# Tuning a minibinder against an AsnC family transcriptional regulator

A tyrosine on a beta strand is the lone aromatic residue at this site, which also takes in a helix carrying both hydrophobic and acidic side chains. The target is an AsnC family transcriptional regulator from Alphaproteobacteria, possibly just one domain of it.

Target sequence: MDVYDQRILRSIQEVADLTHAELAERVHLSPSQCARRLDRLRAAGYIERTVAILNRERLGLDVLAHVLISLQAHEGAQNDAFRRFINDAPEVLESYMQSGDADLLMKVAVRDLEALAEFIDRLIKVSGGLAALRSYIVLRSIKTVSA

Starting minibinder, 63 residues: SDIYDRFKDDPLIDRLVRQMASILERSKVPKDKKKLKELKRYIEEGDKEKIIKMYKNFQVNLN

Predicted complex (target, then binder):
């Protein structure tokens, strides 16, 4: 990994669909060098995956919420069903088990507050018992993508 | 006749009220009991704006 590899990774993190010629201009290499370095970086696993960032407002997903929960029980079959529910729920954009006051943080995108409430009802039902629930509406995203 | 039926013709508010009340009624924490009394007052007043505001920052400790 040299300074040109680092410039390539930074550039594609900002704009992933650059042609090799466009990338070459940004990082001051030939297009063929960019192609070879990209192939090597992908083969080595430095680029895990590429995804699109969708415009949620144009898709009608007007509510973004952070939902934090604490579970009464941290193990068992009910906990497994709960984790499968979260993994399979299209409303959940991100989810993390974490240290601190809450066991789990979810980032949830839904059409409106009614859909959020419906999702929370399903979450509570699948959980088998919550010790705490906190739900916060995201007012504005400031920065959402970083290395 | 039920206080929670006040908003049955408004599906959004009806769901928010029933969800918040159901969760708050399970709590043993005095702060949450106060919040439930507050919610019931907003329902009696017909104050949809305060109900929505309470929901947007909803926190409960169930023990």
């Amino acid at each position: 990994m040299d300074v040109y590899d680092q410039r390539i990774l930074r550039s594609i993190q900002e704009v992933a669909d650059l042609t090799h010629a466009e990338l070459a201009e940004r990082v001051h290499l030939s297009p063929s060098q960019c192609a070879r370095r990209l192939d090597r970086l992908r083969a080595a696993g430095y680029i895990e995956r590429t995804v699109a960032i969708l415009n949620r407002e144009r898709l009608g997903l007007d509510v973004l919420a952070h939902v934090l929960i604490s579970l009464q029980a941290h193990e068992g079959a009910q906990n497994d069903a709960f984790r499968r529910f979260i993994n399979d729920a299209p409303e959940v954009l991100e989810s993390y088990m974490q240290s601190g006051d809450a066991d789990l943080l979810m980032k949830v995108a839904v059409r409106d507050l009614e859909a959020l409430a419906e999702f929370i009802d399903r979450l509570i039902k699948v959980s088998g018992g919550l010790a705490a629930l906190r739900s916060y509406i995201v007012l504005r995203s400031i920065k959402t993508v970083s290395a | 006749s039920d206080i929670y039926d006040r908003f049955k013709d408004d599906p959004l508010i009806d769901r928010l009220v029933r969800q918040m009340a159901s969760i708050l009624e399970r709590s043993k924490v005095p702060k949450d009991k106060k919040k439930l009394k507050e919610l019931k007052r907003y329902i009696e007043e017909g104050d949809k704006e305060k109900i929505i505001k309470m929901y947007k920052n909803f926190q409960v400790n169930l023990n």

Every structure and outcome here comes from a computational model, so treat them as plausible predictions that no experiment has checked.

At the start, a short binder strand runs alongside target residues A131 to I137, which include that tyrosine, Y136. Binder helices 2 and 4 meet the target helix between L113 and I124. Each candidate is a single mutation of the best design so far and is compared with it.

## 1. P11R

P11R, in binder helix 2, is expected to hurt badly. The proline only grazes target E114, and an arginine might seem a natural partner for that acid, yet the model finds no convincing bound arrangement. The proline may matter more for shaping the helix than for touching the target.

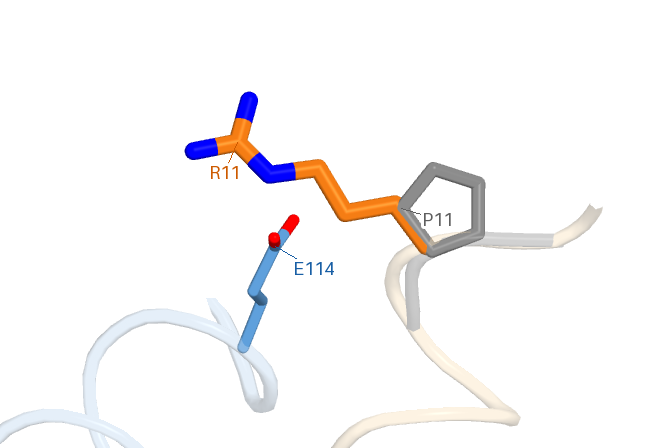
P11R laid onto the earlier pose near target E114, with the old side chain gray, the new one orange and target residues blue. The close-ups each come from a single predicted structure, whose polar contacts are dashed; only those that persist from model to model count as bonds in the text.

## 2. R15M

A large setback is also predicted for R15M. This helix 2 arginine lies against target A117 and E118 and forms a salt bridge with D121. Methionine keeps a long, flexible chain but has no charge, and the binder's placement becomes uncertain. That suggests this acidic stretch needs a positive partner.

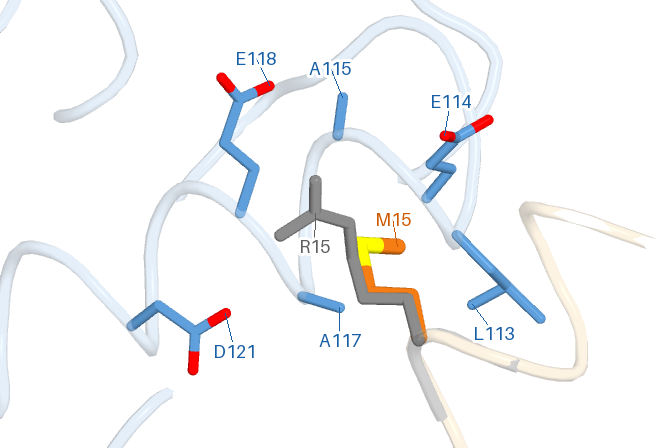
R15M overlaid on the earlier pose, with target residues including A117, E118 and D121.

## 3. Q59Y

On the binder strand, Q59Y is expected to hurt severely. Glutamine rests against target R134 and Y136 and hydrogen bonds to the latter. With tyrosine, no reliable complex emerges, perhaps because a rigid ring is hard to fit beside those large target side chains.

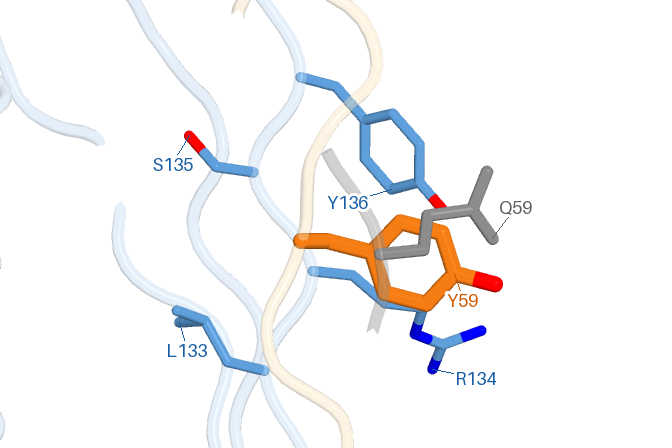
Q59Y superimposed on the earlier pose beside target L133, R134, S135 and Y136.

## 4. Q19W

Q19W should hurt a great deal. From helix 2, the glutamine touches target A117 and I120 while hydrogen bonding to the A117 backbone and to D121. Tryptophan is much larger and cannot reproduce an amide's bonding pattern, either of which could explain why the model no longer docks the binder with confidence.

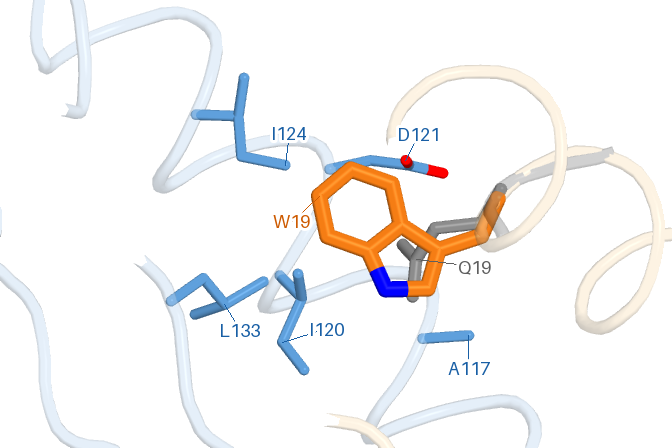
Q19W placed on the earlier pose among target A117, I120, D121, I124 and L133.

## 5. F58Y

F58Y adds just a hydroxyl, and it is expected to hurt sharply. Binder F58 pairs with target S135 through backbone hydrogen bonding, which tyrosine could make equally well in principle. The candidate nevertheless has no dependable binding mode, and the contacts do not explain why.

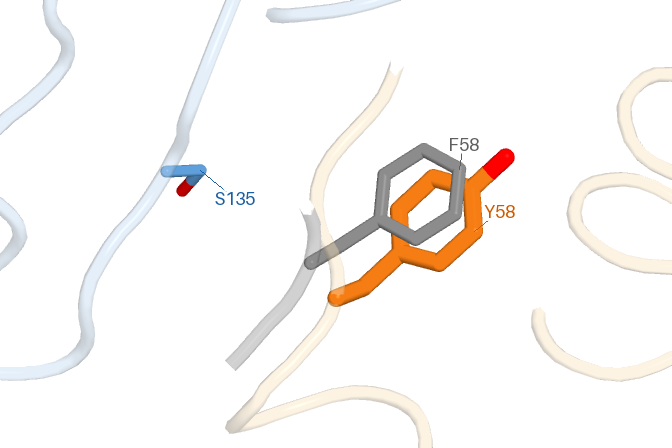
F58Y next to target S135.

## 6. P11I

With P11I, the prediction is again far worse. Isoleucine puts a branched hydrophobic group where proline brushes target E114, and the complex is left unresolved. Since charged and nonpolar replacements both fare poorly, the likelier issue is the loss of proline's backbone constraint.

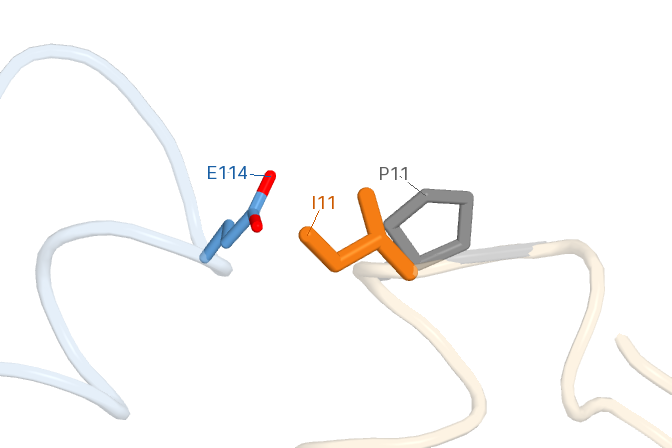
P11I overlaid on the earlier pose near target E114.

## 7. N61D

N61D, on the binder strand, is expected to help. Asparagine hardly reaches target A131 and A132, whereas the similarly sized aspartate forms a salt bridge with target R134. That charge pairing plausibly secures this end of the strand.

Elsewhere, binder V60 gains a backbone hydrogen bond to R134, and binder Y55 now meets target L116. There are possible costs too: binder K31 sits near the like-charged R134, and binder R15 loses its packing against target E118. N61D is carried forward.

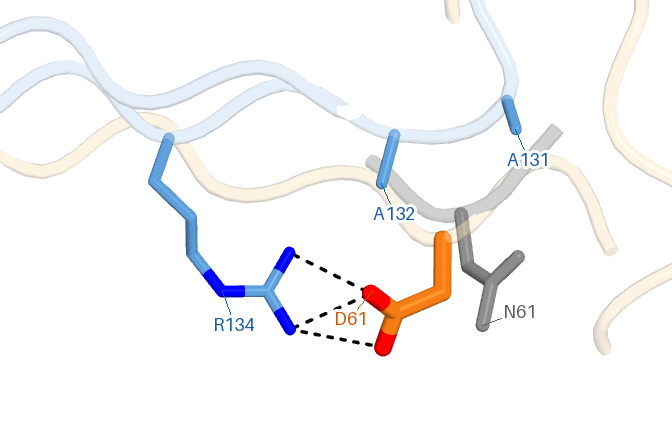
N61D with target A131, A132 and R134.

## 8. Q19Y

Added to the N61D design, Q19Y is expected to hurt heavily. It removes the amide that hydrogen bonds to target A117 and D121, and the model cannot settle on a complex. Both aromatic replacements at binder position 19 point to a spot that prefers a slimmer polar side chain.

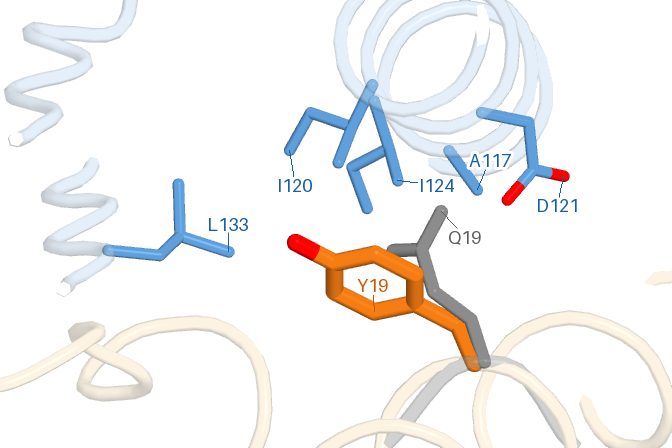
Q19Y laid onto the earlier pose among target A117, I120, D121, I124 and L133.

## 9. L62W

The model expects L62W to hurt substantially. This leucine, in the loop after the binder strand, nestles against target L130 and A131 and shares a backbone hydrogen bond with A131. The tryptophan variant has no trustworthy placement. Its bulk may keep the two backbones from coming close enough to pair.

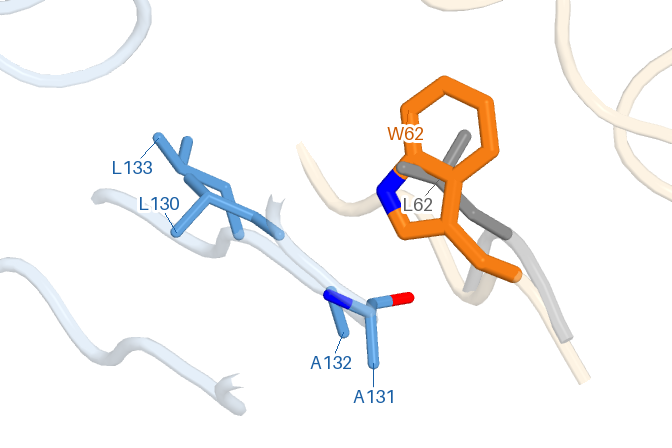
L62W beside target L130, A131, A132 and L133.

## 10. Y55E

Y55E, in binder helix 4, comes out far worse than the best design so far. The tyrosine covers target L116 and A117, a nonpolar patch. Glutamate takes away the ring and brings a negative charge toward an already acidic helix, a plausible reason why no clear complex is predicted.

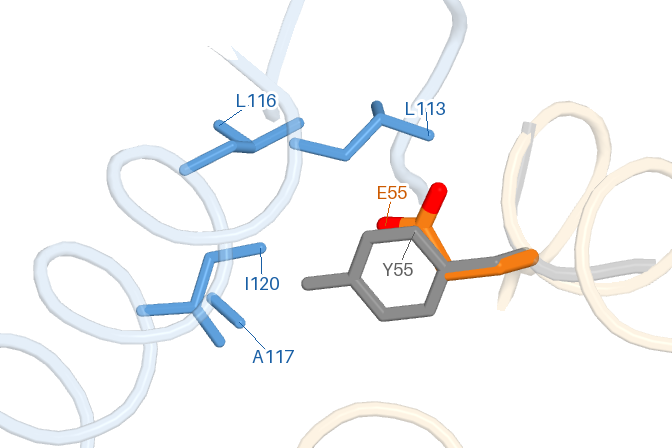
Y55E superimposed on the earlier pose facing target L113, L116, A117 and I120.

## 11. D61S

D61S is expected to hurt markedly. Serine is short and neutral, so it cannot replace the aspartate's salt bridge with target R134, and confidence in the docking disappears. Aspartate outperforms both asparagine and serine here, which supports the idea that its charge is what counts.

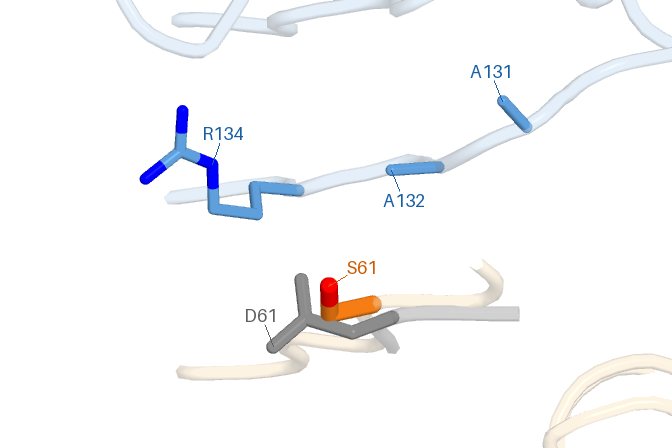
D61S near target A131, A132 and R134.

## 12. Y55F

Removing a hydroxyl with Y55F should hurt badly as well. Phenylalanine retains the ring that lies against target L116 and A117, yet the model cannot place this binder reliably. The tyrosine shows no hydrogen bond to the target, so the interface contacts leave the hydroxyl's importance unexplained.

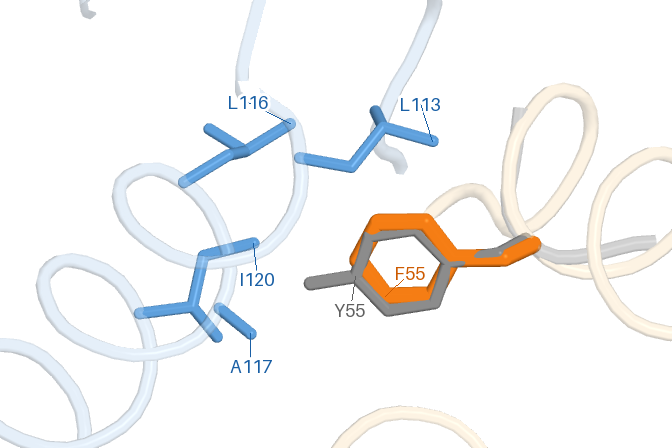
Y55F set onto the earlier pose with target L113, L116, A117 and I120.

## 13. K56I

At the end of binder helix 4, K56I is expected to hurt greatly. In the best design so far, the lysine contacts target L113 and I137, and its backbone hydrogen bonds to that of I137. Isoleucine yields no credible complex despite those hydrophobic neighbors. Its branching close to the backbone may disturb the passage from helix into strand.

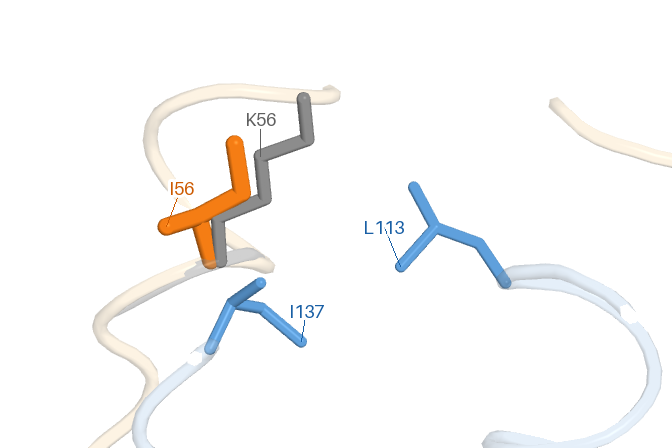
K56I with target L113 and I137.

## 14. Q59T

Q59T brings another steep predicted decline. Threonine usually suits beta strands, but here it replaces a glutamine that contacts target R134 and hydrogen bonds to Y136, and the bound arrangement becomes doubtful. A general preference for strands is apparently not enough at this position.

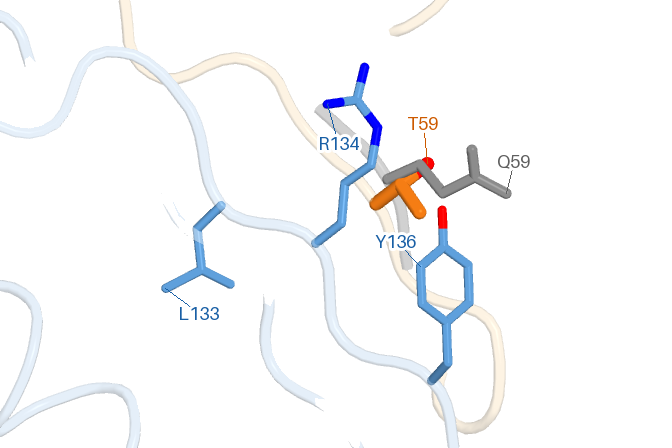
Q59T alongside target L133, R134 and Y136.

## 15. Q59S

Q59S is expected to help. Serine stays in contact with target R134 while giving up both the packing and the hydrogen bond with Y136, so those interactions appear dispensable at this position.

Lost contacts alone do not explain a gain. One reading that fits glutamine, tyrosine, threonine and serine is that the spot tolerates a flexible chain, dislikes a ring or a branch near the backbone, and does best with something small. Q59S joins N61D in the best design so far.

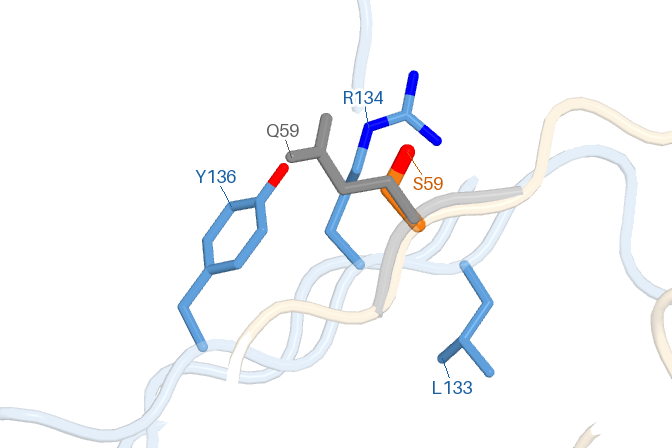
Q59S alongside target L133, R134 and Y136.

## 16. I23L

In binder helix 2, I23L is also expected to help. Both isomers lean on target I124, and the only other change is that binder F58 loses a contact with target L133. The contacts offer no clear cause, though leucine's greater preference for helices or its different shape could contribute. The mutation is kept with N61D and Q59S.

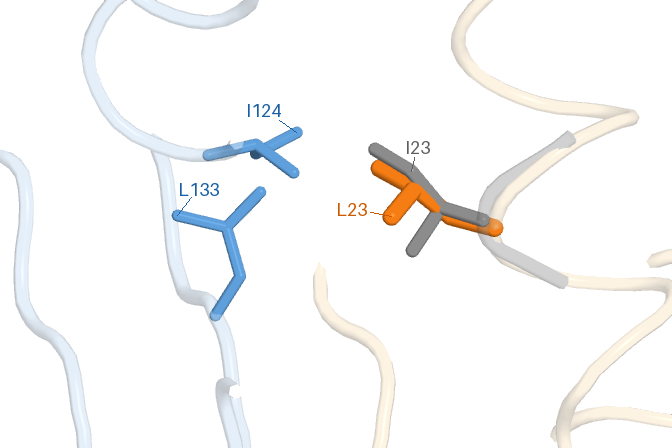
I23L near target I124 and L133.

## 17. L12Y

L12Y, also in helix 2, is expected to hurt a lot. Leucine sits against target L113 and E114. Tyrosine keeps E114 but trades L113 for D112, while binder L16 picks up a contact with L113. Exchanging a hydrophobic partner for an acidic one probably makes a poorer fit, and L16 does not appear to make up for it.

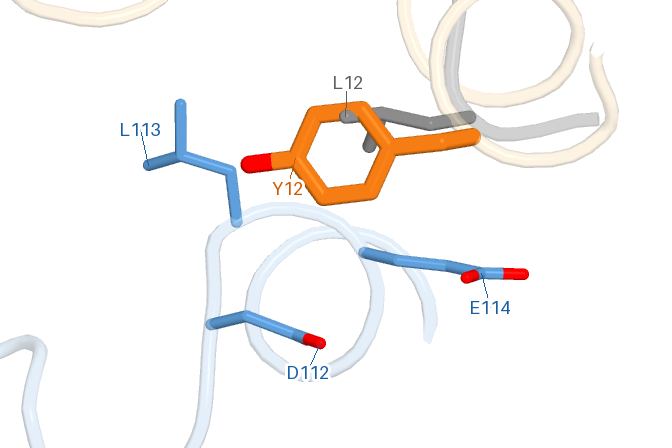
L12Y with target D112, L113 and E114.

## The resulting design and what this target wants

The best design overall is I23L/Q59S/N61D. It is predicted to be far better than the start, and its interface is modelled with confidence.

Final sequence: SDIYDRFKDDPLIDRLVRQMASLLERSKVPKDKKKLKELKRYIEEGDKEKIIKMYKNFSVDLN

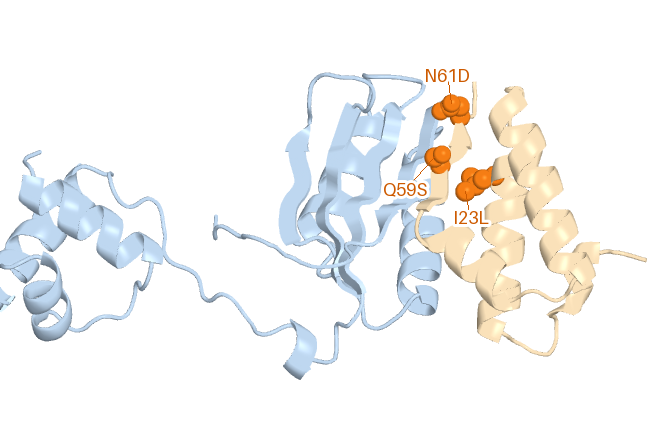
The whole final complex, with the target pale blue, the binder pale orange and the side chains of I23L/Q59S/N61D as orange spheres.

Along the target strand, the predictions favor backbone pairing, with binder K56, F58, V60 and L62 bonding to target I137, S135, L133 and A131, respectively. They also favor an acid at binder position 61 to meet target R134 and a small, unbranched serine at 59. Target Y136 keeps a contact with binder N57.

Along the target helix, the model prefers a mix of nonpolar and polar partners. Binder leucines at 12 and 23 cover target L113 and I124, and a tyrosine at 55 covers L116 and A117. Binder Q19 supplies hydrogen bonds to A117 and D121, while binder R15 forms salt bridges with target E114, E118 and D121 in the final complex.

The predictions argue against putting large aromatics at binder positions 12, 19, 59 or 62, removing the charge at 15 or 61, replacing P11, or branching near the backbone at 56 or 59. Even Y55F and F58Y are expected to hurt badly, so chemical similarity is no guarantee that a mutation is safe at this interface.